# Fitting a minibinder to a site of mixed polarity

How can one small protein cover greasy side chains while also satisfying the polar groups scattered among them? That is the problem posed by this target, a bacterial protein with a putative pyridoxamine 5'-phosphate oxidase domain. Its site mixes aromatic and aliphatic surfaces with charged residues and exposed backbone, and burying a polar group without a partner is costly.

Target sequence: MEIRHSADELLGRFKRGSTGILGTVNTNTNESRLRVMYYGVDDDFNCYMMSTKGSPKVEQISMCSSVAFLIFVVEEPYDLSWEIEVNGQAVFLDNDSEIQIALKTMMDRNPFADVALESGITRQFDFFKLIPVTIRFRIYGEALQGNEPTILEFDSNKMP

Starting binder, a helical protein of 86 residues: KLSFEEFREKVQEIVDDNEDLTEEELDEILGDDDELLSDETLVAFMTAPITKKIKKRFKEEGDDDEEEIKEEVEELAEFFYLTQFN

Predicted starting complex, target first:
């Protein structure tokens, strides 16, 4: 019998957290780079993030928009520990309405998004939306029993 | 560009000096110019409001442990550096 988890369960778990690990590619060196990011996630599994202009991740995304994002949570007992891995495309937001959506989605998760929203200081940051292509979800106890991850596939052409 | 050590020193100064820039004061400093703030000024602008909120929360809870407030602000500011400047 195959173990399956619903999209609603995955979304609920995704909305529990506020940080994850963003992977980008430096196309000049073919080096993968990782760093911790705050995020907010919407009901379509899009993740919103912000970073100071000119940071290495912003430069890397501008050259290669294909990114990865990982959340993992250690539970008690450890077999209930889980992870969500997103592969997708990062798209910079360049108008006020999209930036406001990003800020509101990150609100109460990224305290610096709260400050930016309250102060109106947004021009210091680049805001981007991670549009998922594939999401993989595993519970570690299930994986150790040989079960495959739950996979969500997305069609980027359906995005509004 | 600030090093991580310079970043921590600036945060410490803001916590100790109780920087109180209002939204109106920030708007006056920034204006409509497209010029970006220096790293030092951005750190001050982002850290000072958070410091104020943390101090207010501790006061509302009846807890005036200044060392805990300082530790919380420093941890948050370090995470700002790691998530925004890296």

All structures and shifts in binding described here come from computation, not experiment. Each trial changes the template, meaning the best design so far, and is compared with it. The changed residues always belong to the binder.

## Trial 1: E23V

Glu23, in the binder's second helix, makes no lasting contact with the target. Predicted affinity is unchanged with valine, and the template stays. Val23 makes no lasting contact either, which probably explains why removing the charge matters so little.

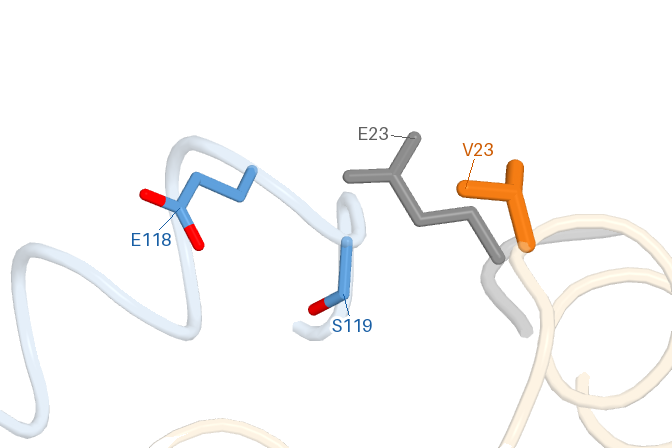
E23V near target Glu118 and Ser119, with the old side chain in gray, the new one in orange and target residues in blue. Each close-up shows one of several predicted models, with close polar atoms joined by dashes; some don't hold up in repeat predictions, and the text doesn't count them.

## Trial 2: T83I

Thr83, in the fourth helix, rests against target Val36 and Tyr38, and its backbone hydrogen-bonds to target Lys57. Isoleucine lowers predicted affinity and is dropped. The variant cannot be placed reliably on the target, so the cause is uncertain: either the added bulk or the missing hydroxyl could matter.

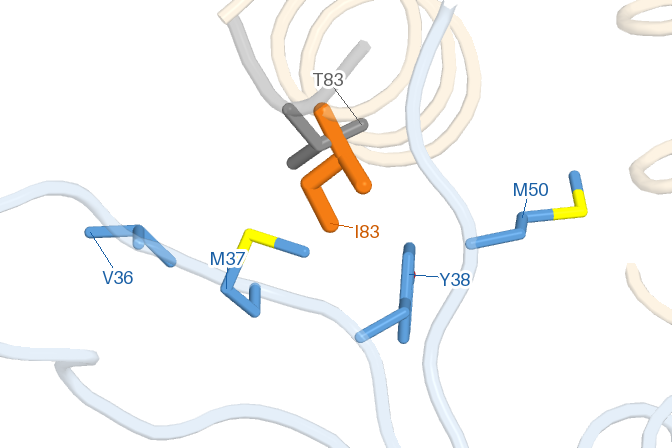
T83I beside target Val36, Met37, Tyr38 and Met50.

## Trial 3: F79D

Phe79, a turn earlier in that helix, lies against target Thr19, Val36 and Tyr38. With aspartate, predicted affinity is higher, and F79D enters the template. Asp79 hydrogen-bonds to target Tyr38 and touches Phe112. A tyrosine offers a hydroxyl as well as a ring, and pairing with it is apparently worth more here than covering it.

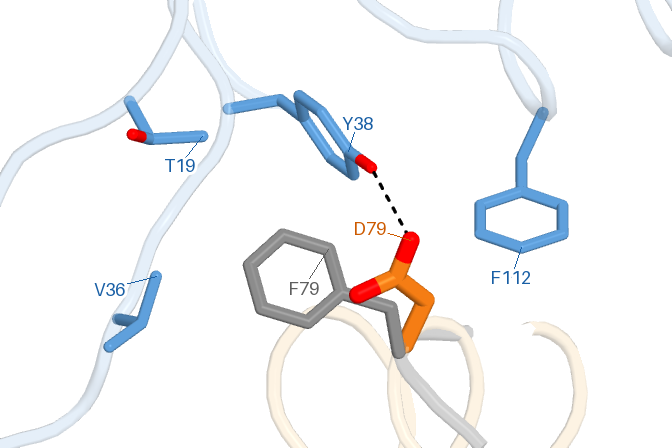
F79D with target Thr19, Val36, Tyr38 and Phe112.

## Trial 4: I50L + Q84G

Ile50, in the third helix, contacts target Pro111, Phe112 and Val115. Gln84, in the fourth, touches target Met50 and Phe112, hydrogen-bonds to the Met50 backbone, and uses its own backbone to bond with Ser51 and Thr52.

Predicted affinity is much lower, and the pair is discarded. No dependable binding mode emerges. Glycine may loosen the helix end and leucine may fit differently, but their effects cannot be separated.

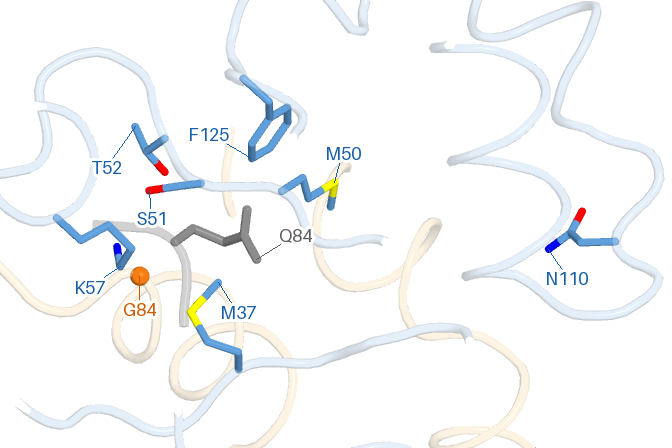
Q84G among target Met50, Ser51, Thr52, Lys57 and Phe125.

## Trial 5: T83V

Thr83 still sits against target Val36 and Tyr38, and valine replaces its hydroxyl with a methyl. The result is much lower predicted affinity, so threonine stays. Again the binder's placement is uncertain. Since valine is nearly threonine's size, the lost hydroxyl explains both substitutions better than bulk does, although no specific partner for it is evident.

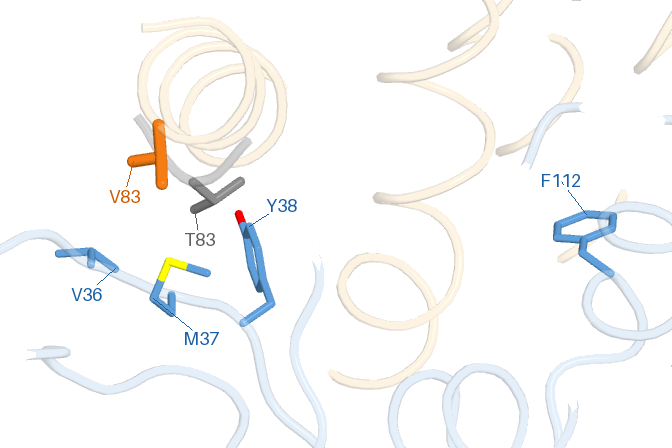
T83V beside target Val36, Met37, Tyr38 and Phe112.

## Trial 6: P49W

Pro49, in the third helix, only grazes target Val115. Tryptophan gives much higher predicted affinity and joins the template. Trp49 spreads over target Val115, Glu118 and Ser119 and hydrogen-bonds to Glu118. The indole likely suits this helical face because it combines a broad surface with an NH donor. Removing proline may also steady the binder's helix.

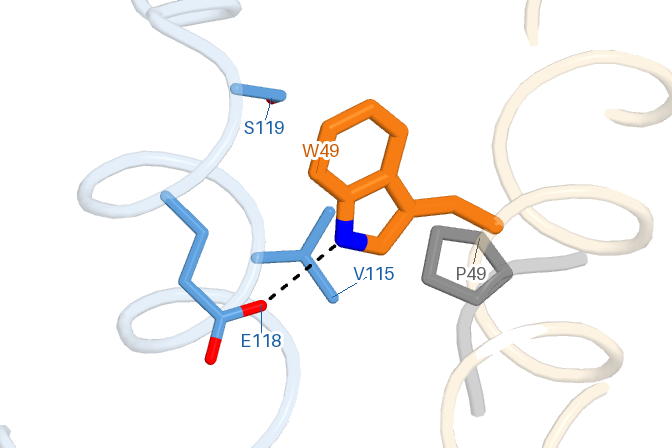
P49W against target Val115, Glu118 and Ser119.

## Trial 7: D32E

Asp32 lies in the loop after the second helix, with no persistent target contact. Predicted affinity holds level, and the change is not kept. Glu32 carries the same charge and, despite its longer reach, finds no steady partner.

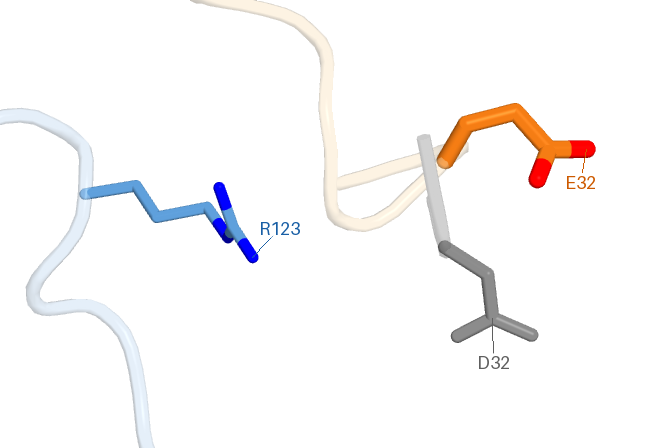
D32E near target Arg123.

## Trial 8: Q84N

Gln84 touches target Met50 and hydrogen-bonds to its backbone, while its own backbone bonds to Ser51 and Thr52. Shortening it leaves predicted affinity about the same, and glutamine remains. Asn84 gives up Met50 but keeps the bonds to Ser51 and Thr52, suggesting that the Met50 contacts are dispensable.

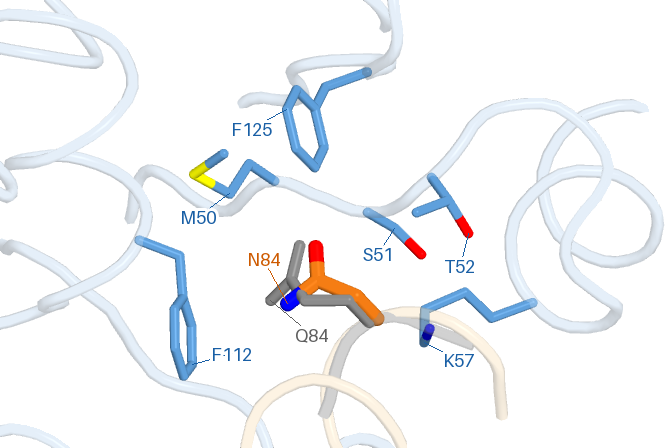
Q84N with target Met50, Ser51, Thr52 and Phe112.

## Trial 9: F45Y

Phe45, in the third helix, leans on target Ser119 and Ile121. Adding a hydroxyl makes no appreciable difference to predicted affinity, so the template stands. Tyr45 covers the same residues without a new hydrogen bond of its own, so the ring seems to do the work.

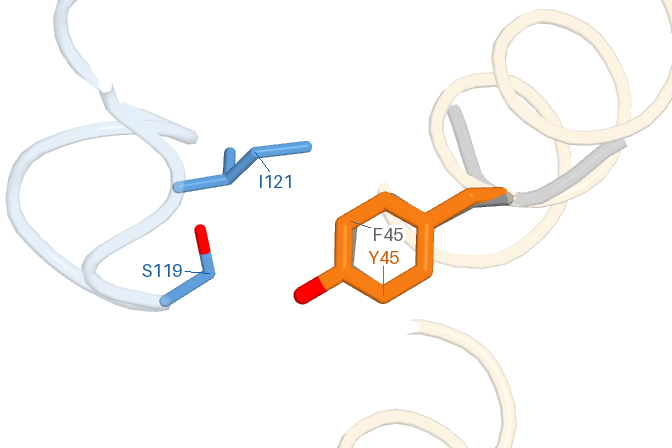
F45Y against target Ser119 and Ile121.

## Trial 10: L30S + L37D

Leu30, in the second helix, contacts target Ile121, and its backbone bonds to Arg123. Leu37, in the following loop, meets target Gln124 through both packing and a backbone hydrogen bond.

Together the changes give much lower predicted affinity, and neither is retained. Ser30 loses steady contact and Asp37 just brushes Gln124. Small polar residues probably leave this target loop poorly covered, though the pair does not reveal each one's share.

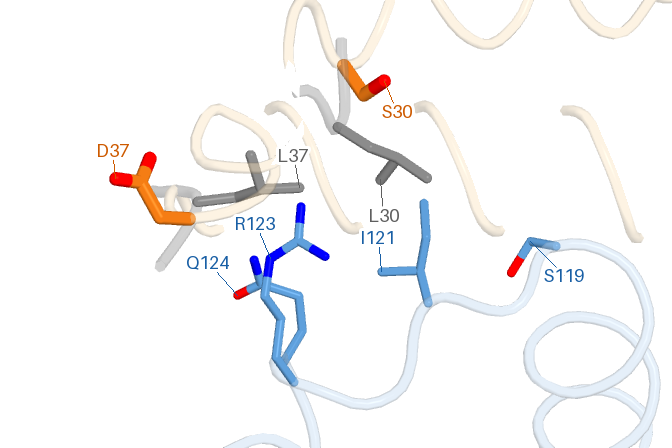
L30S + L37D near target Ile121, Arg123 and Gln124.

## Trial 11: W49L

Trp49 covers target Val115, Glu118 and Ser119 and hydrogen-bonds to Glu118. Predicted affinity is much lower with leucine, so tryptophan stays. Leu49 reaches only Val115. Leucine is a good helix former, which suggests that the earlier gain came from the indole's reach and hydrogen bond more than from removing proline.

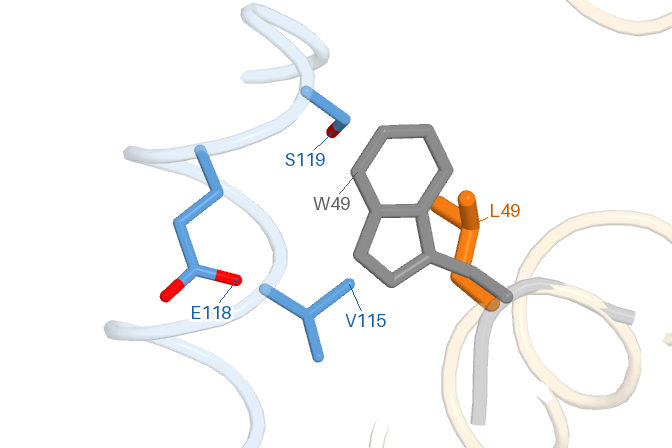
W49L with target Val115, Glu118 and Ser119.

## Trial 12: E13K + L76R

Glu13, in the first helix, has no steady target contact, while Leu76, in the fourth, lies against target Pro111 and Phe112. Predicted affinity is higher, and both changes pass into the template.

Arg76 keeps leucine's contacts and adds a hydrogen bond to target Tyr38, as its long stem and polar tip allow. Lys13 stays out of contact, though binder Lys1 now meets target Lys53 and Gly54. Arg76 is the likelier contributor, but neither change is tested alone.

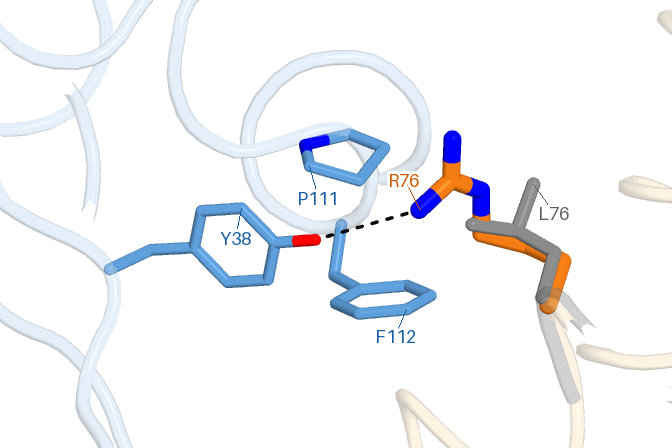
L76R with target Tyr38, Pro111 and Phe112.

## Trial 13: Q84A

In this template, Gln84 touches target Met50 and Phe112 and keeps its backbone bonds to Ser51 and Thr52. Alanine brings lower predicted affinity and is set aside. The backbone bonds survive, but the side-chain packing disappears, as does the bond from binder Arg76 to target Tyr38. Asparagine was tolerated without touching Met50, so alanine may simply be too small or too nonpolar.

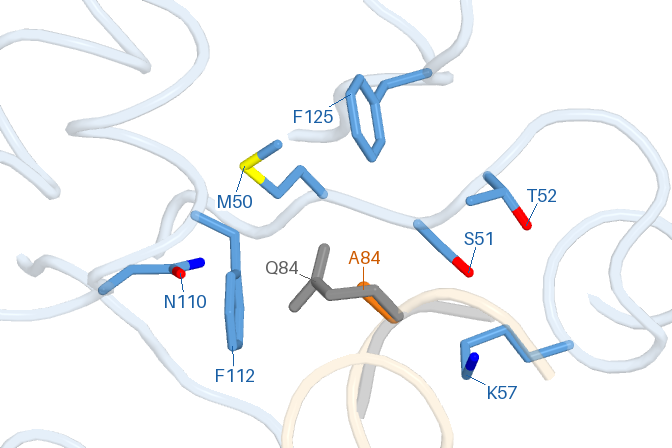
Q84A among target Met50, Ser51, Thr52 and Phe112.

## Trial 14: L36N

Leu36, in the loop between the second and third helices, nestles against target Lys53, Arg123 and Gln124. Much lower predicted affinity follows, and leucine is retained. The variant has no trustworthy bound arrangement, so any explanation is tentative. These polar target residues have hydrocarbon stems, which leucine probably covers better than asparagine can.

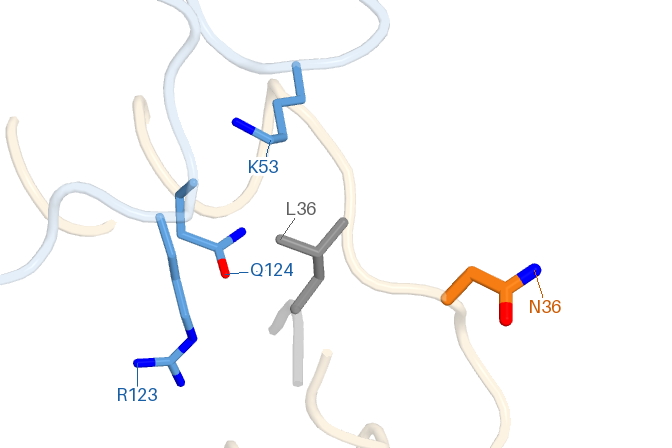
L36N, with the variant laid onto the template's pose, near target Lys53, Arg123 and Gln124.

## Trial 15: R76I + Q84M

Arg76 hydrogen-bonds to target Tyr38 and touches Pro111 and Phe112. Gln84 contacts target Met50 and Phe112, with backbone bonds to Ser51 and Thr52. This more hydrophobic pair has much lower predicted affinity and is rejected.

Ile76 keeps only Phe112. Met84 retains the backbone bonds and extends its packing to target Ser51 and Phe125. Lost polar character at either position could be responsible, and the wider packing does not make up for the loss.

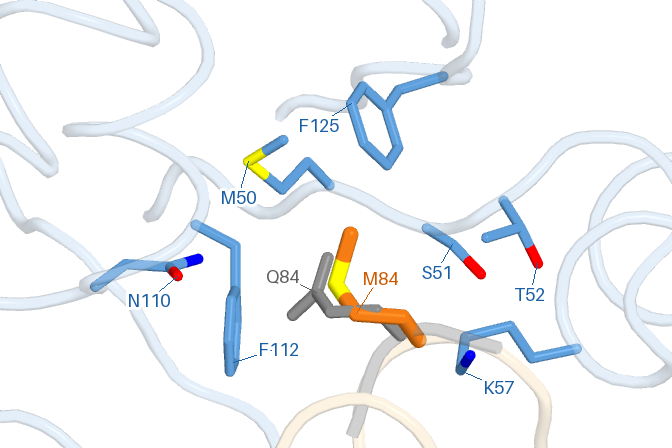
Q84M among target Met50, Ser51, Thr52, Phe112 and Phe125.

## Trial 16: L37D

Leu37 lies against target Gln124 and bonds to it through the backbone. Aspartate alone makes predicted affinity much lower, leaving the template as it is. Asp37 has no steady contact, the binder shifts, and binder Leu30 loses its backbone bond to target Arg123. Leu37 appears to help seat the loop, and this change could account for the loss in trial 10.

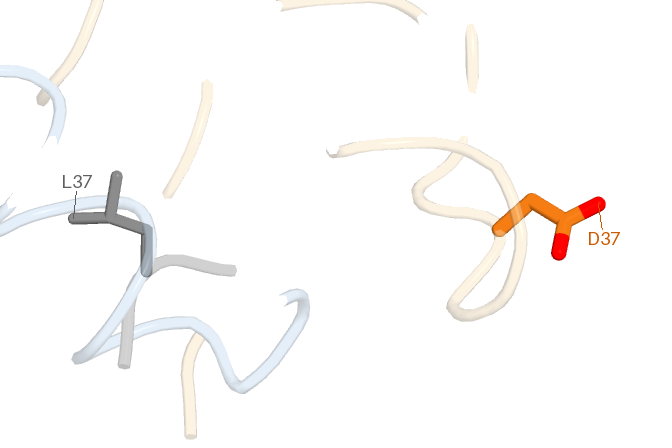
L37D, with the old binder laid onto the new pose and no target residue close enough to be drawn.

## Trial 17: L37F + L42H

Leu37 and Leu42, the latter in the third helix, both rest on target Gln124, and Leu37 also bonds to it through the backbone. Predicted affinity is much lower, so both leucines stay.

Phe37 keeps that bond and also reaches target Ile121 and Arg123, while His42 adds Thr52 and Phe125. Elsewhere, the bonds from binder Leu30 to target Arg123 and from binder Trp49 to target Glu118 disappear. The rings may disturb the fit, but neither can be blamed individually.

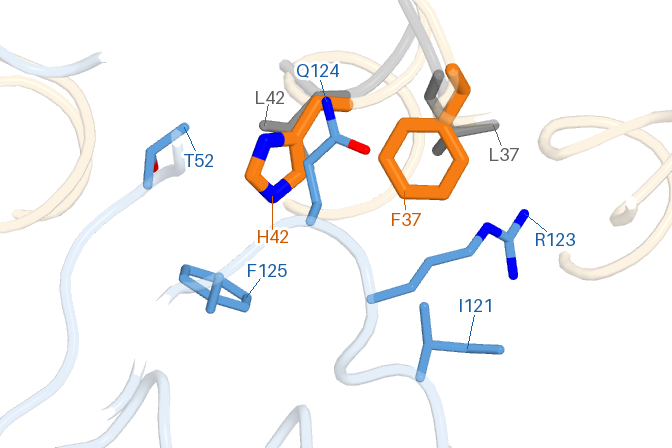
L37F + L42H with target Thr52, Ile121, Arg123, Gln124 and Phe125.

## Trial 18: Q84T

Gln84 contacts target Met50 and Phe112, and its backbone bonds to Ser51 and Thr52. With threonine, predicted affinity is essentially unchanged, and glutamine stays. Thr84 touches target Met50, Ser51 and Phe125 and keeps backbone bonds to Ser51 and Thr52. Taken with the other variants here, this suggests that several neutral polar side chains will serve.

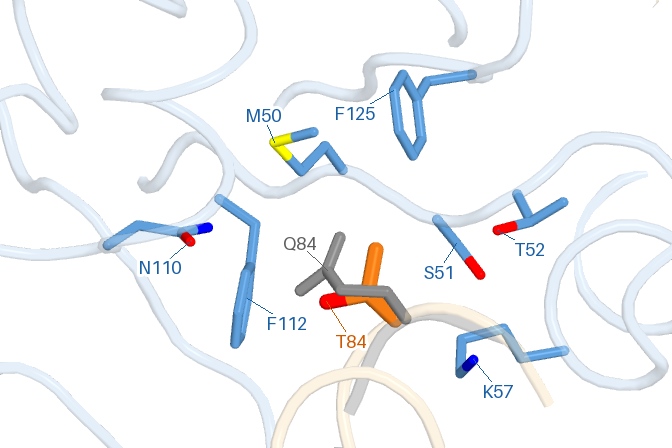
Q84T among target Met50, Ser51, Thr52 and Phe125.

## What this target wants from a binder

The best design is the template from trial 12, carrying E13K + P49W + L76R + F79D. Its predicted affinity is much higher than that of the starting binder, and its interface is modelled with confidence.

Final sequence: KLSFEEFREKVQKIVDDNEDLTEEELDEILGDDDELLSDETLVAFMTAWITKKIKKRFKEEGDDDEEEIKEEVEERAEDFYLTQFN

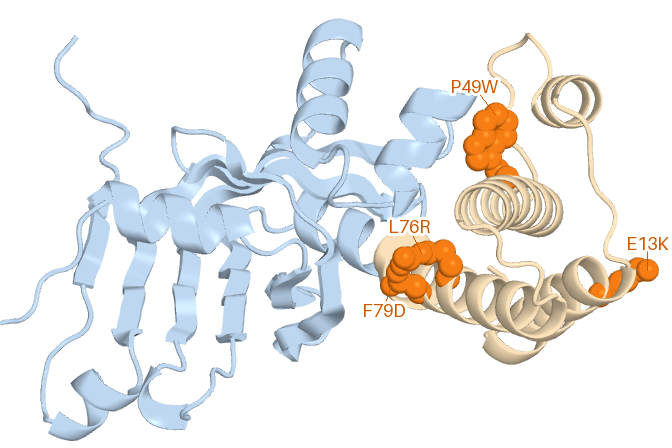
The final complex, with the target in pale blue, the binder in pale orange and side chains that differ from the start as orange spheres.

Against the target helix bearing Val115 and Glu118, the predictions favor tryptophan at binder position 49, broad enough to cover the surface and able to donate a hydrogen bond. Position 45 accepts phenylalanine or tyrosine. Binder Met46, Ile50 and Phe80 cover target Phe112, and binder Lys53 forms a salt bridge with Glu118, though none of these four is tested alone.

Around target Tyr38, they favor polar partners: aspartate at binder position 79, threonine at 83 and probably arginine at 76. Position 84 needs its backbone bonded to target Ser51 and Thr52, and does best with glutamine, asparagine or threonine. At the target loop bearing Arg123 and Gln124, the preference is for leucine at binder positions 36 and 37.

The predictions argue against small polar residues in place of those leucines, valine or isoleucine at 83, leucine or proline at 49, and alanine at 84. They also caution against adding bulk merely to touch more of the target, since wider packing can come with lost hydrogen bonds and lower predicted affinity.